Designing a minibinder against an Aspergillus MaoC-like protein

The target is a MaoC-like domain-containing protein from Aspergillus. Its binding site is a largely hydrophobic surface of loops, helices and strands, with a few charged residues.

Target sequence: MTEGIFAIKAEKIKNHAAKAWAEVKPLADVLPRPRHGPLAPFFGTPECDTVLKMALDEYLQKPSTPEFRSHLRVSGHIAFPGVVATGQTTTILVPLQVIGEVNVGPVRIDLEHHYNILSLCDVEVSEGGKMVALVVSNIPAQ

Starting binder, 64 residues in three helices: MSFKDSLKELLDFIKELAPNHSPEFKKLKKYLKKVIKRNGKISKKEWEEFLKLFKDFMKEIKEN

Predicted structure:
Amino acid sequence: MTEGIFAIKAEKIKNHAAKAWAEVKPLADVLPRPRHGPLAPFFGTPECDTVLKMALDEYLQKPSTPEFRSHLRVSGHIAFPGVVATGQTTTILVPLQVIGEVNVGPVRIDLEHHYNILSLCDVEVSEGGKMVALVVSNIPAQ
Amino acid sequence: MSFKDSLKELLDFIKELAPNHSPEFKKLKKYLKKVIKRNGKISKKEWEEFLKLFKDFMKEIKEN
Repeated sequence: MTEGIFAIKAEKIKNHAAKAWAEVKPLADVLPRPRHGPLAPFFGTPECDTVLKMALDEYLQKPSTPEFRSHLRVSGHIAFPGVVATGQTTTILVPLQVIGEVNVGPVRIDLEHHYNILSLCDVEVSEGGKMVALVVSNIPAQ
Repeated sequence: MSFKDSLKELLDFIKELAPNHSPEFKKLKKYLKKVIKRNGKISKKEWEEFLKLFKDFMKEIKEN
């Protein structure tokens, strides 16, 4: 059921995510839903860079090199109600805000965890819900 | 690892929000292009400047 989706409880990463949220919130509160789908893009502050590097290094269980990181895609997304798919490659998702029910596959997303998603999954935001997240994608299989 | 691609997507999104080239849009576009040239690296002070430009832009399109 939850194969390929790992909820990771890492206190340091959670604490940095909360700091990143405080900086991103003013942007996230004003960005509207795009006409063509439920994802609005944003970019991050240096605290967002810190959070994502920490989550990446936790997944790799070693410090990533700048060269390794140069091949990865980093994004910020506001997910409005709807369904979007992750990619075929590994995706790390760090939620900054979750309103209502948000699921990655069968796993409910909350702010106590970040998520290593090793295969294609749907992310579903319920009606009335919203998620703000930082994502690292295009991670080669380990 | 950088937000460069997300910045380009945000620029495209902003263009869809304001098809006319207002002064607020031009200021925001110039700012985002500068950050893109720096591979998405932005300081906290620059982030605060961006937020002000973005709020001015959103206020302008909301009124039109």

Target F43 sits in a loop at the heart of the site, with L27, L31 and P32 forming one neighboring patch and D49, R73, V74 and S75 another. Every structure and binding outcome here is predicted, not measured. Each round mutates the working design, the best binder so far.

Round 1 tries L17K/W47Y/F50Q. Binder L17, in helix 1, touches target P32, while W47 and F50, in helix 3, cover target L27 and F43. Computed binding drops sharply. No reliable complex emerges; lost hydrophobic packing is plausible, but no single mutation can be blamed.

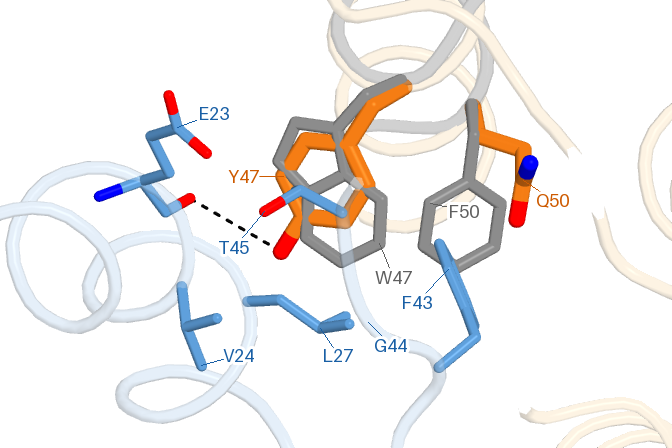
W47Y and F50Q near target L27 and F43, with old side chains gray, new ones orange and target residues blue. The close-ups each come from a single predicted structure, whose polar contacts are dashed; a bond that most other predictions lack is treated as absent in the text.

Round 2 makes W47H. The tryptophan hydrogen-bonds to the target's E23 backbone and lies against L27 and F43 through T45. Predicted binding is essentially unchanged, so W47 stays. Histidine bonds to the F43 backbone instead and reaches V24, perhaps offsetting its smaller ring.

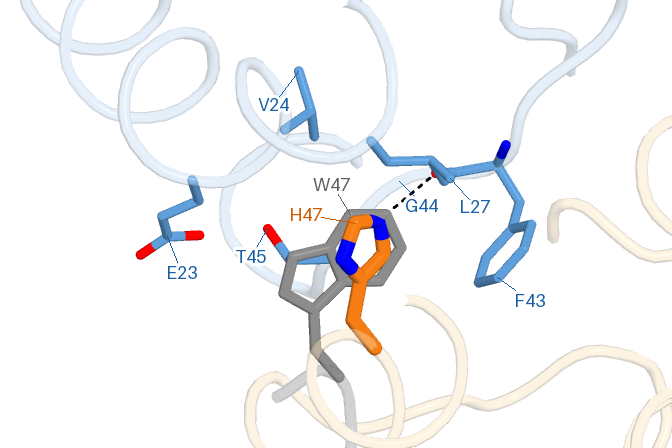
W47H beside target E23, V24 and F43.

Round 3 tests M1L. The binder's first residue nestles among target L52, K53, R69, L72, V74 and V136. The predicted effect is neutral, and M1 is retained. Leucine loses L72, V136 and a backbone hydrogen bond to R69, suggesting these contacts are not decisive.

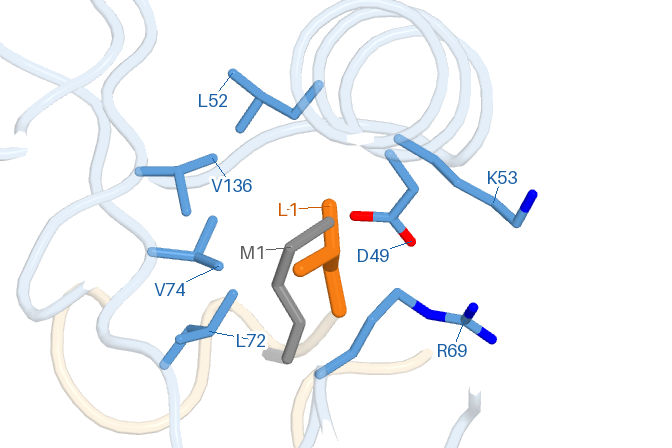
M1L among target L52, R69, L72 and V136.

Round 4 introduces L32A in helix 2, where leucine touches target F43. The variant underperforms in silico. Alanine makes no lasting target contact, probably leaving F43 less enclosed.

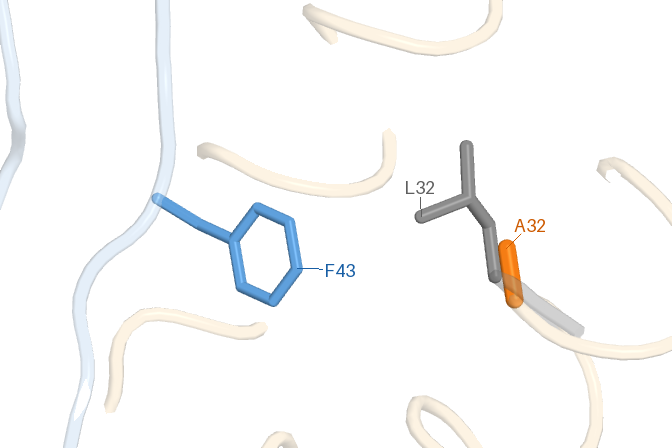
L32A facing target F43.

In round 5, L51M changes a helix 3 residue resting on target P26 and L27. Computed binding goes down. Methionine touches the same pair, so the contacts do not explain the loss.

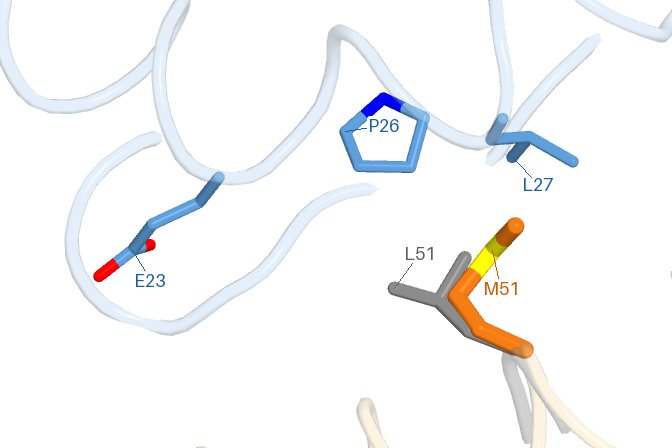
L51M beside target P26 and L27.

Round 6 makes S6D in helix 1, where serine lies against target S75. This is predicted to weaken binding greatly. Aspartate gains a hydrogen bond to the G76 backbone, but binder D5 loses its salt bridge to target R73. A larger, charged group may fit poorly here.

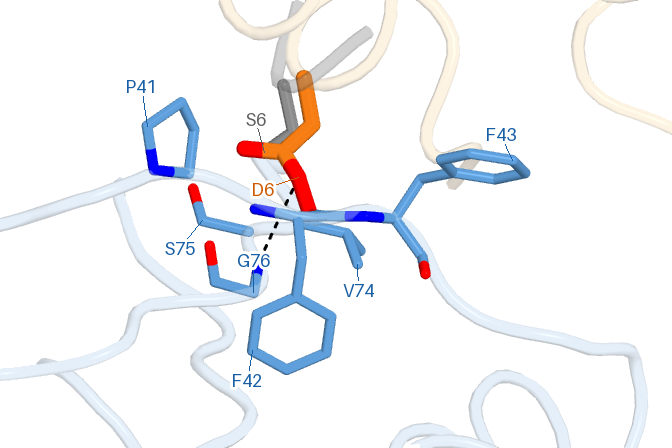
S6D near target S75 and G76.

Round 7 tries F50W, enlarging a ring that meets target L27 and F43. The predicted effect is negative. Tryptophan keeps both partners, leaving the cause unclear.

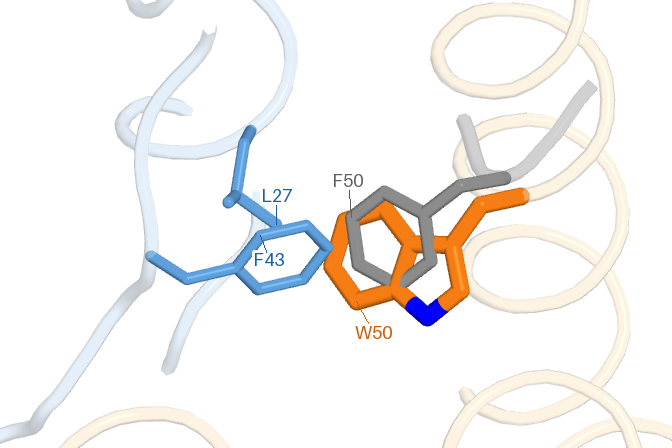
F50W against target L27 and F43.

Round 8 removes that same ring with F50A. Predicted binding is reduced. Alanine keeps target F43 but loses L27, and binder W47 loses its hydrogen bond to target E23. Together with F50W, this suggests that a single ring is about the size the position prefers.

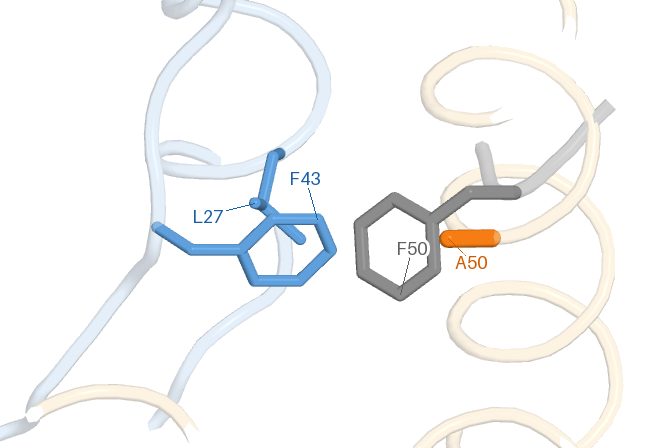
F50A against target L27 and F43.

Round 9 combines L7F/E16K/L17E in helix 1. L7 contacts target F43, E16 grazes H36, and L17 meets P32. The variant badly underperforms in silico. The binder cannot be placed with confidence, so crowding at F43 and charge beside P32 remain guesses.

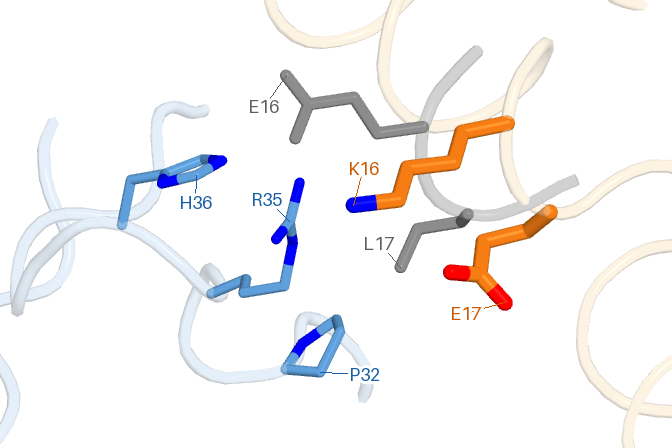
L17E and E16K near target P32, R35 and H36.

Round 10 tests F3Q/D5S/F13W, also in helix 1. F3 sits among target F43, G44, C48, V74, S75 and L134; D5 pairs with R73; and F13 covers L31, P32, P34 and P41. Computed binding falls steeply. Glutamine hydrogen-bonds to G44 and D49 but sheds much of the packing, the salt bridge disappears, and W13 keeps its predecessor's partners. The losses at binder positions 3 and 5 are likely contributors, though neither is isolated.

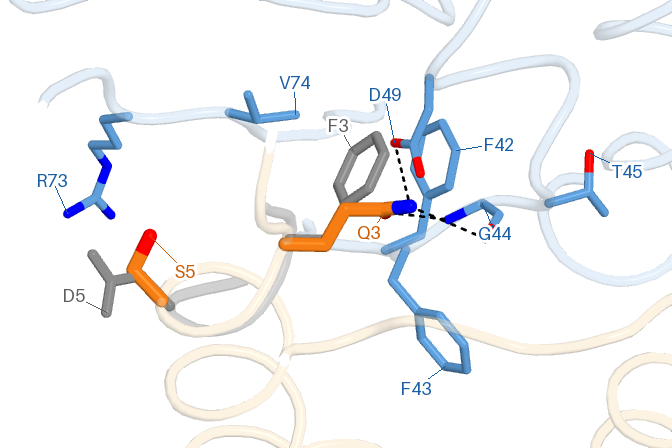
F3Q and D5S near target G44, D49 and R73.

Round 11 makes E9H in helix 1. The glutamate touches target P41 and forms a salt bridge with R73. Computed binding holds about level, and E9 stays. Histidine keeps only P41, so this bridge appears dispensable.

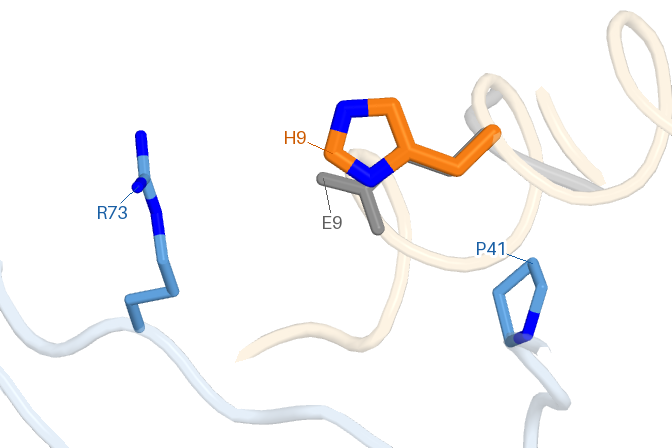
E9H beside target P41 and R73.

Round 12 tries S6Q/E9R/I42H. S6 touches target S75, E9 meets P41 and R73, and I42, in a binder loop, contacts F43. Predicted binding is greatly reduced. Q6 and H42 gain hydrogen bonds to the target backbone, but R9 puts positive charge near R73, which also loses its bridge to binder D5. Repulsion and bulk at position 6 may both contribute.

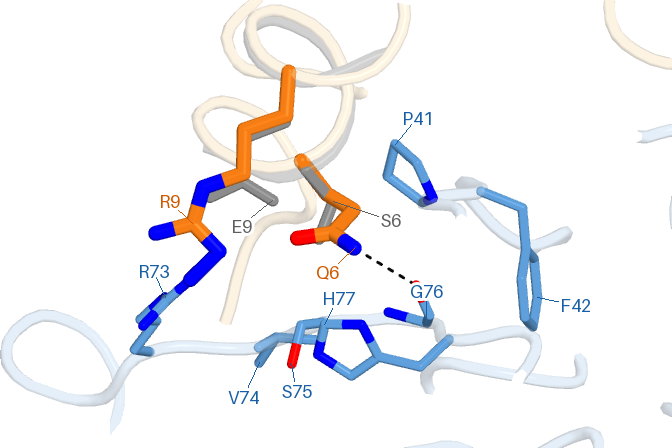
S6Q and E9R near target P41, R73 and G76.

Round 13 brings E9I/I42T/F54L, changing the same E9 and I42 along with a helix 3 ring that spans target L27, V30 and L31. The predicted effect is strongly negative. All three keep their packing partners and T42 bonds to the G44 backbone, while position 9 loses its salt bridge. Since E9H tolerates that loss, smaller side chains at 42 and 54 are possible causes.

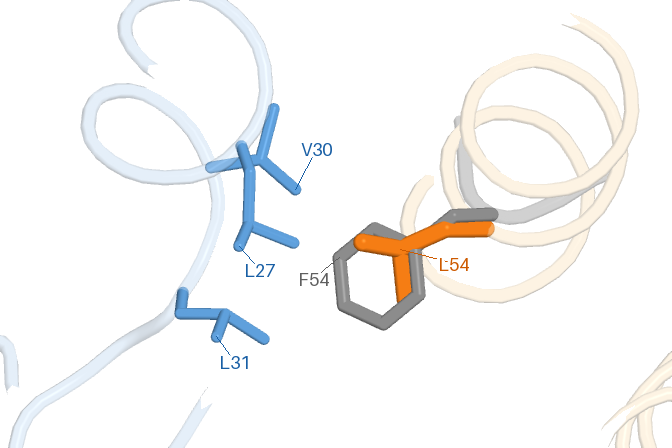
F54L against target L27, V30 and L31.

Round 14 makes L7V, shortening a helix 1 side chain that contacts target F43. It outperforms the working design in silico and is carried forward. Valine still touches F43, binder S6 shifts from target S75 to F43, and binder F3 reaches target D49. The smaller residue may let the helix settle more snugly.

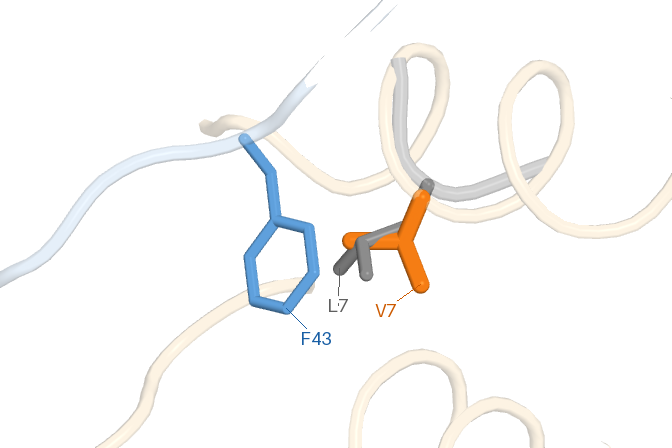
L7V facing target F43.

Round 15 applies W47H to the new working design, where tryptophan bonds to the target's E23 backbone and touches L27, F43 and T45. Computed binding goes down. Histidine again bonds to the F43 backbone, but the F3 and S6 contacts gained with L7V vanish, which may explain why a formerly neutral swap now has a cost.

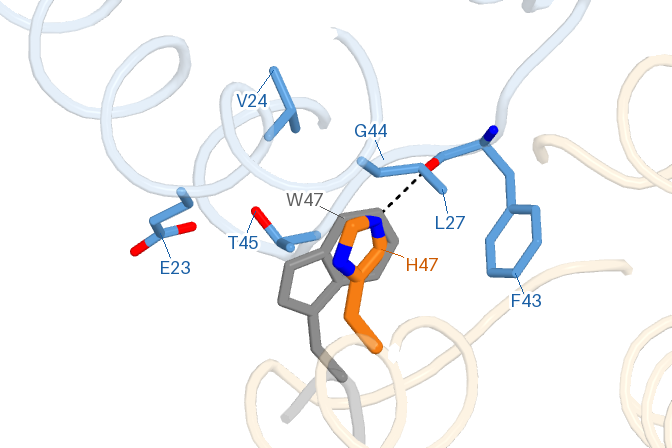
W47H near target E23, F43 and T45.

Round 16 tests I42V, trimming the loop residue beside target F43. Predicted binding barely moves, and I42 remains. Valine preserves the contact, so the extra methyl group seems to matter little.

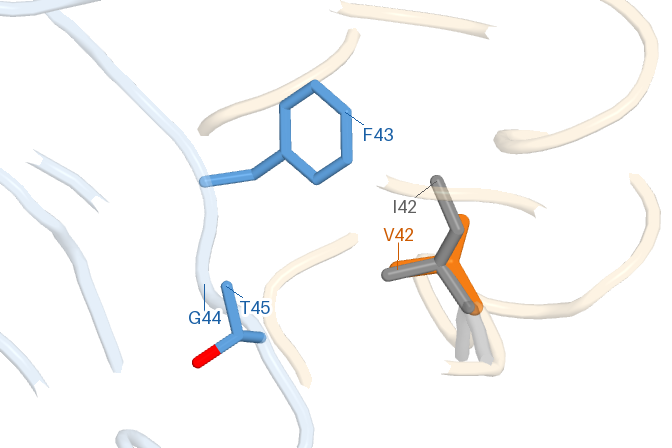
I42V beside target F43, G44 and T45.

Round 17 combines F3W/L10V/F50Y. F3 occupies the pocket lined by target F43, C48, D49, L52 and V74; L10, in helix 1, touches F43; and F50 meets L27 and F43. The set is predicted to strengthen binding and joins the working design. W3 keeps the pocket packing and hydrogen-bonds to D49, V10 adds P41 and F42, and Y50 retains both partners. An indole can donate a hydrogen bond while staying well packed, unlike the earlier glutamine, but the credit cannot be divided among these mutations.

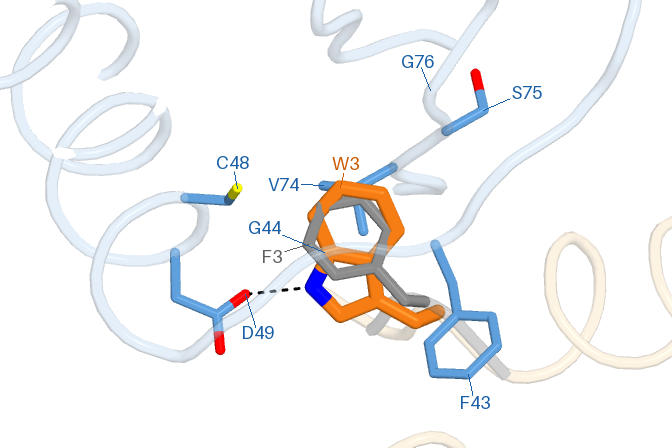
F3W among target F43, C48, D49 and V74.

Round 18 puts W47H into this background, where tryptophan still holds the target's E23 backbone, L27, F43 and T45. The variant underperforms in silico. The hydrogen bond moves to the F43 backbone, while binder S6 loses target F43 and V74, and binder K55 loses target P26. Histidine may subtly shift how the whole binder sits.

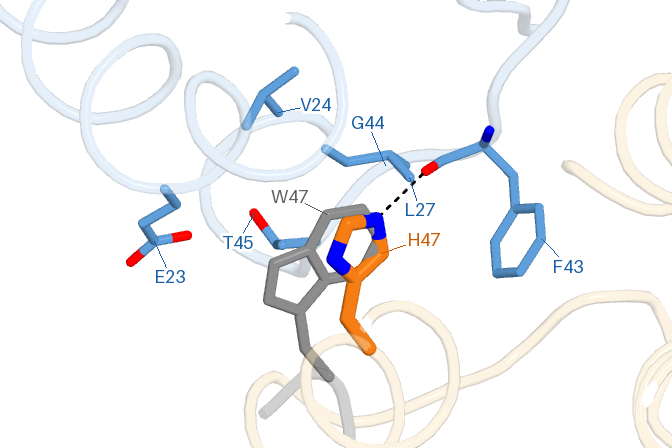
W47H near target E23, L27 and F43.

The best design carries F3W/L7V/L10V/F50Y, and its predicted binding is greatly improved over the start, with a confidently modelled interface.

Final sequence: MSWKDSVKEVLDFIKELAPNHSPEFKKLKKYLKKVIKRNGKISKKEWEEYLKLFKDFMKEIKEN

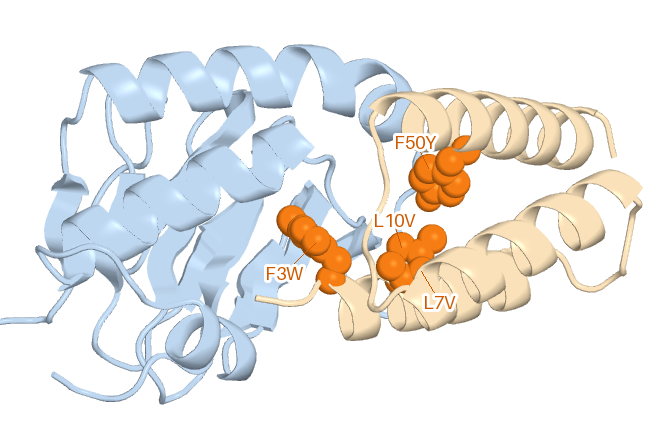
The final complex, with the target pale blue, the binder pale orange and the mutated side chains as orange spheres.

The predictions favor a hydrophobic enclosure around target F43, built from binder W3, V7, V10, L32, I42, W47 and Y50. Size matters throughout: compact valines suit 7 and apparently 10, leucine suits 32, isoleucine or valine fits 42, and a single aromatic ring fits 50. Tryptophans at 3 and 47 combine packing with hydrogen bonds to target D49 and the E23 backbone, respectively.

Around this core, the favored design keeps binder F13, L17, L51 and F54 on the nonpolar target stretch from P26 to P34, a small serine at 6, and D5 paired with target R73. Positions 1 and 9 tolerate some change. The predictions argue against larger or charged residues at 6, alanine at 32 or 50, tryptophan at 50, histidine at 47 and methionine at 51. More tentatively, because the evidence comes from combined mutations, they disfavor positive charge near target R73 and polar replacements for the hydrophobic contacts.